Side-chain changes in a minibinder directed at a teleost CARD protein

The target was a CARD domain-containing protein from teleost fish, possibly a single domain of it, with the sequence: MSDISESIKDAVISVLPSVPEETLTLLVETILHQGVESKDDLQYIREQEIAEVIRPIQCRKLLNAWK

The starting design was a minibinder of 84 residues: QEESEEEEEAAEDLFFDFNQAILIYLFRPLKRFLRRLARRLAQQGASAGEVRAAARELMSRFLSAFRRWRRASREIFFRILRSQ

Predicted starting complex, target first:
């Protein structure tokens, strides 16, 4: 697991602490697939890129926090 | 008619739960396969970068295929649900 993977995982958990581990792992992989190389890149993630993994309200919470 | 908006919201929730469950269910064996692929490529002399690129390509193809399936199945799912 890369340093960026752990950073993304932490960034998700700080906003959505109750997300199940398997959902979290998939979400992190989906975000890495977008080419995220640092935490700062999270501000550019769009809802449609994560919409299949988590519900719309969770997407909005993450994206608002990462702006 | 006012019932139909609540029924549509419940149907959307069911469709999401169904698709999320399938995606997570398929992701488990995909993870195992990606680990085996990584080991095989490394044994054949691939660099860590090459291994990561191969894994990302396979993940990309998996997600694209799933999104196409989800779009194609949506209308059918709601048609079946309405026919009840």
């Amino acid at each position: 697991m890369s340093d960026i993977s752990e950073s993304i995982k932490d960034a998700v958990i700080s906003v959505l602490p109750s997300v199940p581990e398997e959902t979290l792992t998939l979400l992190v992989e989906t975000i890495l697939h977008q080419g995220v190389e640092s935490k700062d890149d999270l501000q550019y993630i769009r809802e449609q890129e994560i919409a299949e993994v988590i519900r719309p309200i969770q997407c909005r919470k993450l994206l608002n926090a990462w702006k | 008619q006012e019932e139909s908006e609540e029924e549509e919201e419940a149907a959307e929730d069911l469709f999401f739960d169904f698709n999320q469950a399938i995606l997570i269910y398929l992701f488990r064996p995909l993870k195992r396969f990606l680990r085996r692929l990584a080991r095989r490529l490394a044994q054949q002399g691939a660099s860590a970068g090459e291994v990561r690129a191969a894994a990302r390509e396979l993940m990309s193809r998996f997600l694209s295929a799933f999104r196409r399936w989800r779009r194609a199945s949506r209308e059918i799912f709601f048609r079946i649900l309405r026919s009840q």

The site comprised target helical residues between Glu22 and Gln34 and between Glu49 and Val53, together with the loop residues Ile54 and Arg55. It combined nonpolar side chains, such as Leu26 and Val53, with several glutamates and an arginine. All structures and binding outcomes described here were computed predictions, with no experimental measurements behind them.

On the binder's first helix, Asp13, Asp17 and Arg28 initially formed salt bridges to the target, Gln20 made a hydrogen bond, and Phe16, Leu23, Ile24 and Phe27 supplied packing. The second helix contributed Leu63 and Arg67. Each variant was made from, and compared with, the best design so far.

1. Introducing methionine in place of Phe27 and glutamine in place of Arg67 was predicted to weaken binding. Phe27 had rested against target Thr25, Leu26 and Glu29, while Arg67 had formed a salt bridge with target Glu52. The variant could not be placed reliably on the target. Loss of the ring, the charge or both may have been responsible, and neither change was kept.

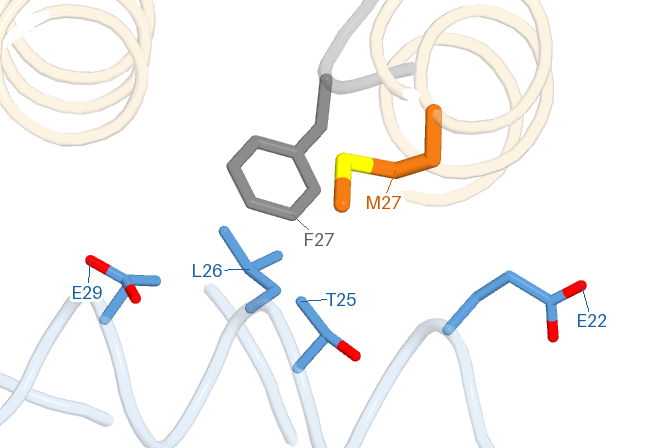
Methionine in place of Phe27 near target Glu22, Thr25, Leu26 and Glu29, with the old side chain gray, the new one orange and target residues blue. Each close-up shows one of several predicted models, with close polar atoms joined by dashes; a bond that most other predictions lack is treated as absent in the text.

2. The variant with alanine in place of Arg68 was expected to keep about the same affinity. Although adjacent to Arg67 on the second helix, this position made no lasting contact with the target as either residue, which probably explained its tolerance. The starting design was retained.

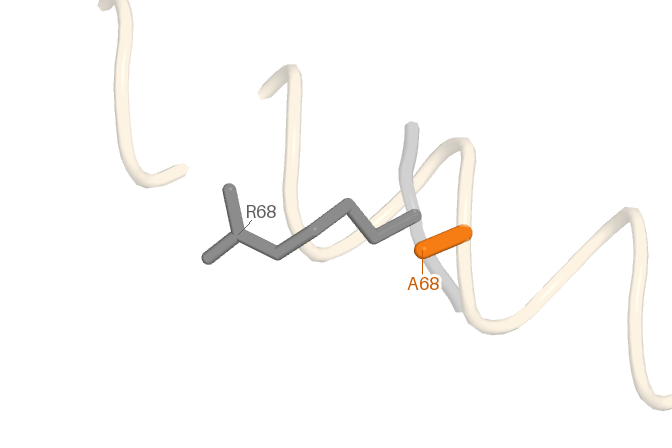
Alanine in place of Arg68, with no target residue near enough to be drawn.

3. With glutamate in place of Asp13 and tyrosine in place of Arg67, the binder was predicted to bind far less avidly. The original residues had paired with target Arg55 and Glu52, respectively, and no dependable bound arrangement emerged without them. Glutamate preserved a charge whereas tyrosine removed one, making position 67 the likelier cause on chemical grounds, although this variant could not separate them. Both were discarded.

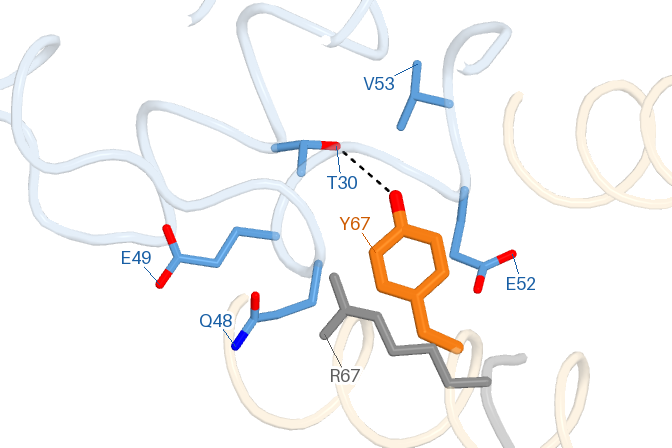
Tyrosine in place of Arg67, with target Thr30, Gln48, Glu49, Glu52 and Val53.

4. For threonine in place of Ser60 and asparagine in place of Arg67, the prediction was poorer binding. Ser60, on the second helix, had only grazed target His33, whereas the short, neutral asparagine could not reproduce the salt bridge from Arg67 to target Glu52. That loss was a plausible cause, but the variant's position on the target was uncertain. It was set aside.

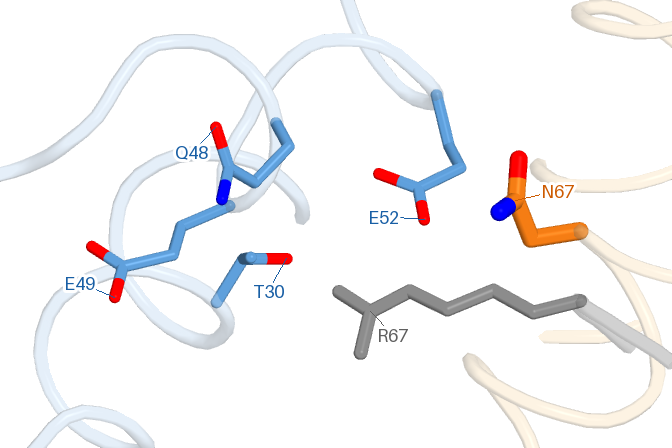
Asparagine in place of Arg67, beside target Thr30, Gln48, Glu49 and Glu52.

5. Carrying methionine in place of Leu23 and glutamine in place of Leu63, the modelled complex appeared less stable. Leu23 had lain against target Leu26 and Glu52, and Leu63 against target His33; the new contacts could not be assigned with confidence. Greater flexibility at one position or greater polarity at the other may have loosened the packing, and both leucines stayed.

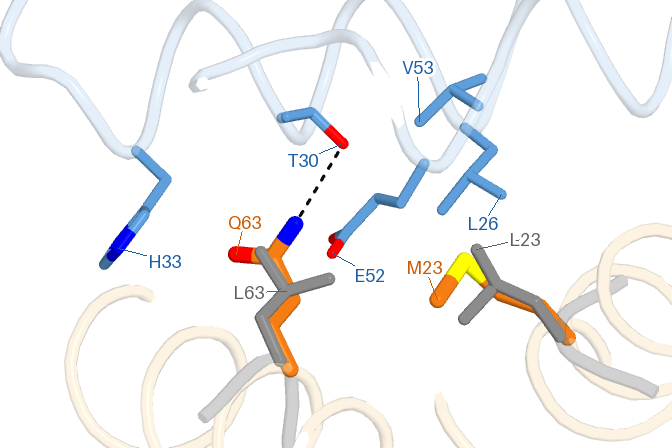
Methionine in place of Leu23 and glutamine in place of Leu63, with target Leu26, Thr30, His33, Glu52 and Val53.

6. Computation for leucine in place of Ile24 and phenylalanine in place of Met59 gave tighter binding. On the second helix, Met59 had only brushed target Leu26, Glu29 and Thr30, whereas Phe59 packed against all of them and His33. Leu24 kept the contact with target Glu22 and exchanged Thr23 for Leu26. Fuller burial of the surface around target Leu26 was a reasonable explanation, though neither change could be credited separately. Both entered the best design so far.

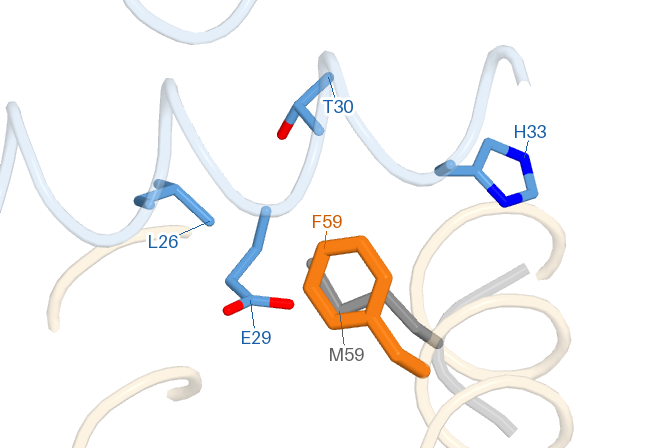
Phenylalanine in place of Met59, beside target Leu26, Glu29, Thr30 and His33.

7. Introducing leucine in place of Phe27 was predicted to make binding much weaker. The ring had covered target Thr25, Leu26 and Glu29, and with leucine the binder found no well-defined placement. Since leucine is also nonpolar, the result suggested that this patch needed the size or flat face of a ring. Phe27 was retained.

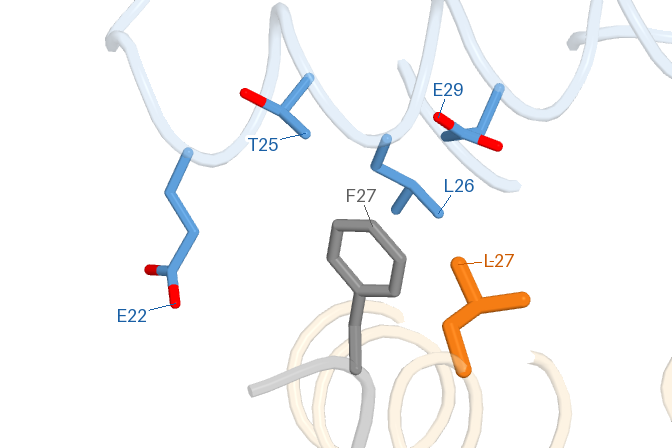
Leucine in place of Phe27, with target Glu22, Thr25, Leu26 and Glu29.

8. The variant with tyrosine in place of Phe27 was expected to keep roughly the affinity of the best design so far. Tyrosine still lay against target Thr25 and Leu26, although no longer against Glu29. Preserving the aromatic ring apparently preserved the useful packing, while the hydroxyl brought no evident advantage. The change was not adopted.

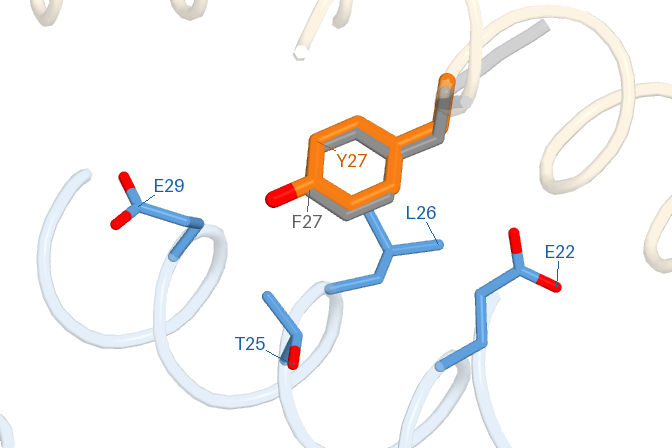
Tyrosine in place of Phe27, near target Glu22, Thr25, Leu26 and Glu29.

9. With tyrosine in place of Arg67, now as the sole change, the binder was predicted to bind far less avidly. Tyrosine still packed against target Glu52 but lost arginine's salt bridge to it and its hydrogen bond to the backbone of target Glu49. Elsewhere, binder Phe59 parted from target Thr30, and binder Lys31 gained a salt bridge to target Glu22. Packing thus seemed a poor substitute for a positive hydrogen-bond donor at this acidic patch, and Arg67 stayed.

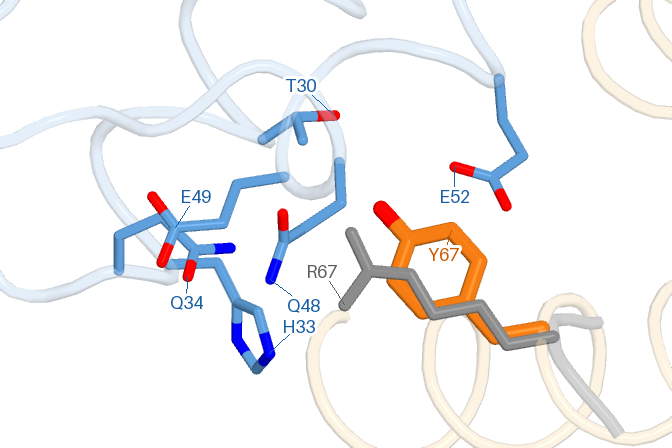
Tyrosine in place of Arg67, among target Thr30, His33, Gln34, Gln48, Glu49 and Glu52.

10. For lysine in place of Arg28 and arginine in place of Ser60, the prediction was poorer binding. Despite its charge, lysine did not maintain the salt bridge to target Glu22, perhaps because it lacks arginine's reach and forked end. Arg60, like serine, scarcely met target His33, and binder Phe59 lost its packing against target Leu26. Either change could have contributed, and both were dropped.

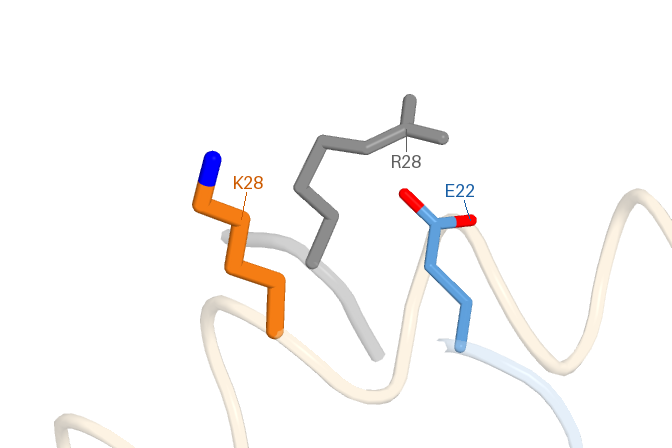
Lysine in place of Arg28, with target Glu22.

11. Carrying tyrosine in place of Leu23, the modelled complex appeared far less stable. Leucine had fitted against target Leu26 and Glu52, spanning the two helical parts of the site, and no credible bound arrangement was obtained with tyrosine. A large ring with a polar tip was probably difficult to accommodate there. The change was rejected.

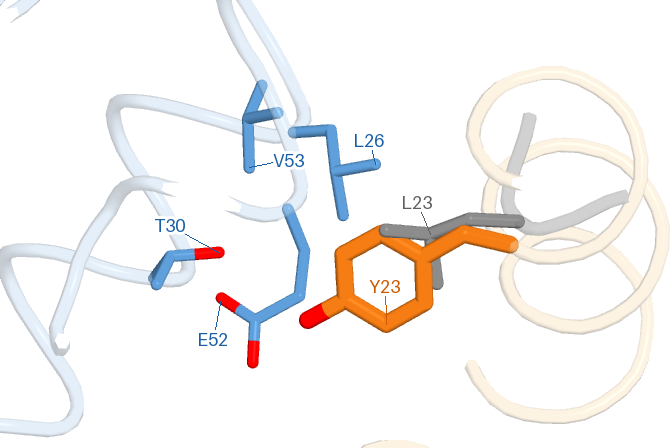
Tyrosine in place of Leu23, beside target Leu26, Thr30, Glu52 and Val53.

12. Computation for tryptophan in place of Leu24 and arginine in place of Leu63 gave much weaker binding. Leu24 had packed against target Glu22 and Leu26, while Leu63 by then only skimmed target Thr30, His33 and Glu52. The bulk of tryptophan or a poorly accommodated charge might have disrupted the interface, but the variant's placement was too uncertain to decide. Neither change was kept.

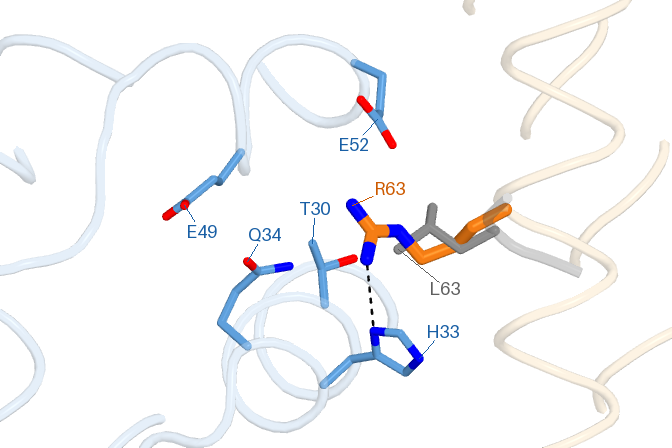
Arginine in place of Leu63, with target Thr30, His33, Gln34, Glu49 and Glu52.

13. Introducing leucine in place of Phe16 was predicted to weaken binding. From the first helix, the ring had extended over target Glu52, Val53, Ile54 and Arg55, whereas leucine met only target Pro56. Binder Gln20 gained packing against target Val53, but this apparently did not compensate for the reduced coverage where the target helix ran into the loop. Phe16 was retained.

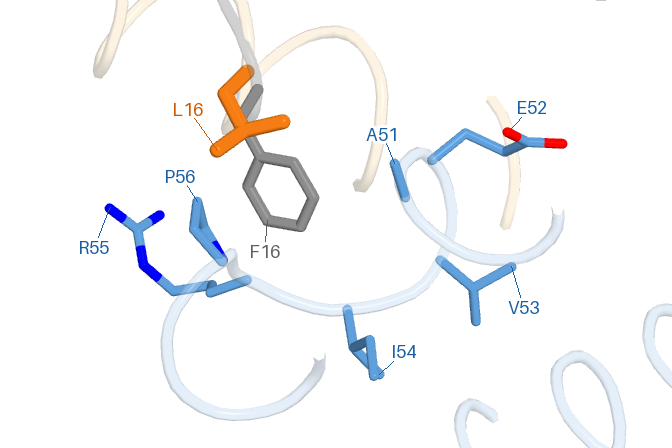
Leucine in place of Phe16, alongside target residues Ala51 to Pro56.

14. The variant with methionine in place of Phe27, this time alone, was expected to suffer a large loss of affinity. Without the ring against target Thr25, Leu26 and Glu29, the binder again had no reliable placement. Together with the leucine and tyrosine results, this pointed to a preference for an aromatic side chain. Methionine was not adopted.

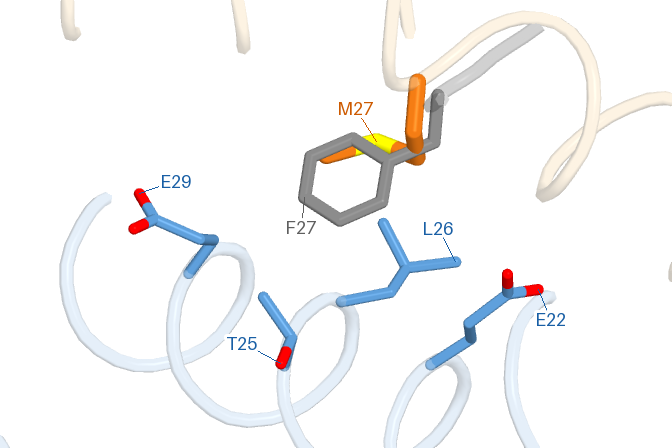
Methionine in place of Phe27, with target Glu22, Thr25, Leu26 and Glu29.

15. With glutamate in place of Pro29 and methionine in place of Leu81, the binder was predicted to bind far more avidly. Neither position held a steady contact with the target before or after, so contacts did not explain the gain. Proline lacks the backbone hydrogen used in helical bonding, and its removal may have steadied the first helix beside binder Phe27 and Arg28. A contribution from Met81 on the second helix could not be excluded. Both changes were carried forward.

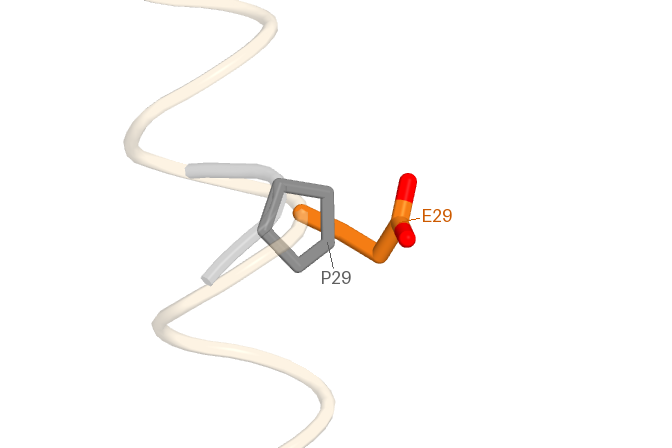
Glutamate in place of binder Pro29, with no target residue close enough to appear.

16. For histidine in place of Gln20, the prediction was poorer binding. Histidine preserved the hydrogen bond from the first helix to the backbone of target Val53 and added packing against that residue. The contacts therefore did not account for the decline, and glutamine was kept.

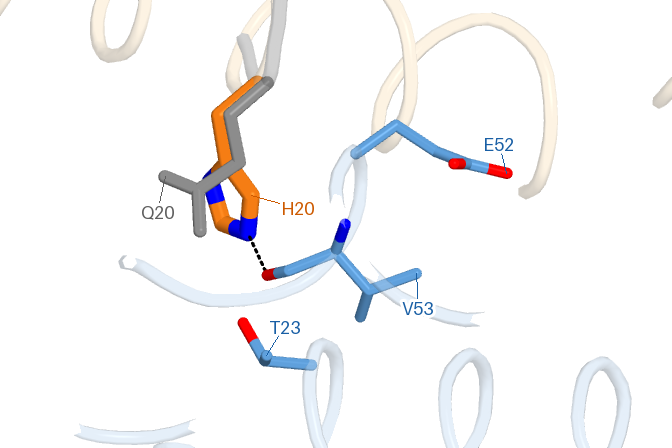
Histidine in place of Gln20, near target Thr23, Glu52 and Val53.

17. Carrying serine in place of Asn19, the modelled complex appeared more stable than that of the best design so far. Neither residue engaged the target persistently, leaving the gain unexplained by contacts. An indirect effect was conceivable, since the position lay on the first helix close to binder Phe16, Gln20 and Leu23. Ser19 was carried forward.

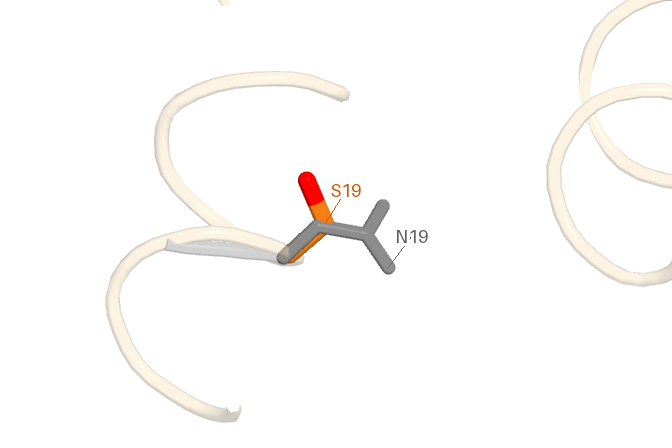
Serine in place of Asn19, with no target residue near enough to be shown.

18. Computation for histidine in place of Gln20 and alanine in place of Leu58 gave essentially unaltered binding. Histidine again kept the backbone hydrogen bond to target Val53 and added packing, while position 58, on the second helix, had no lasting target contact in either form. Binder Lys31 gained a salt bridge to target Glu22. This bridge, the alanine or the presence of Ser19 might have offset histidine's earlier cost. Neither change was adopted.

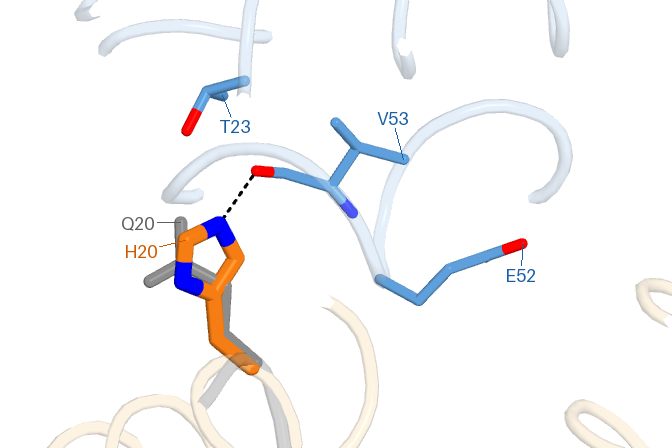
Histidine in place of Gln20, with target Thr23, Glu52 and Val53.

19. Introducing histidine in place of Gln20 and tyrosine in place of Phe27 was predicted to weaken binding. Histidine once more added packing to the hydrogen bond with target Val53, and tyrosine met target Thr25 and Leu26, just as phenylalanine did at this stage. The contacts offered no explanation, although the earlier single changes made histidine the likelier cause. The variant was discarded.

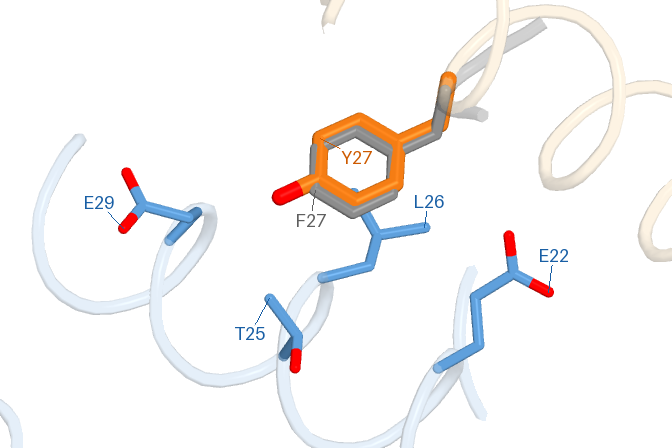
Tyrosine in place of Phe27, beside target Glu22, Thr25, Leu26 and Glu29.

The best design overall was variant 17, with serine in place of Asn19, leucine in place of Ile24, glutamate in place of Pro29, phenylalanine in place of Met59 and methionine in place of Leu81. It was predicted to bind far better than the starting design, and its interface was modelled with confidence.

Its sequence was: QEESEEEEEAAEDLFFDFSQAILLYLFRELKRFLRRLARRLAQQGASAGEVRAAARELFSRFLSAFRRWRRASREIFFRIMRSQ

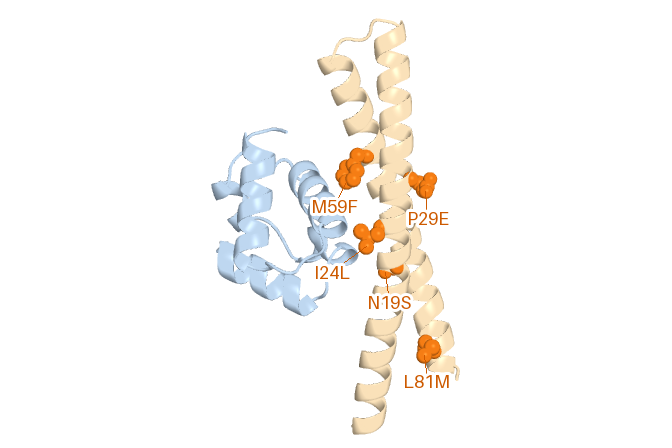
The whole final complex, with the target pale blue, the binder pale orange and the side chains that differ from the start as orange spheres.

Taken together, the predictions favored a nonpolar core around target Leu26, formed by binder Leu23, Leu24, Phe27 and Phe59, with Leu63 beside target His33. Position 27 called for an aromatic ring, and position 16 did better with phenylalanine than leucine against target Val53 to Arg55. Around this core, the favored design placed complementary charges: Asp13 and Asp17 at target Arg55, Arg28 at target Glu22, and Arg67 at target Glu52 and the Glu49 backbone. Of these, only Arg67 was tested alone. Binder Phe66 and Arg70 also packed against target Glu52, and Gln20 hydrogen-bonded to the backbone of target Val53.

The predictions disfavored leucine or methionine at binder position 27, tyrosine at 23 or 67 and, less consistently, histidine at 20. Every variant lacking Arg67 fared worse, while the evidence against tryptophan at 24, lysine at 28 and polar residues at 63 came only from paired changes. Away from the direct contacts, the predictions favored serine at 19 and the combination of glutamate at 29 with methionine at 81, suggesting that the helices presenting the interface mattered as well as the side chains touching the target.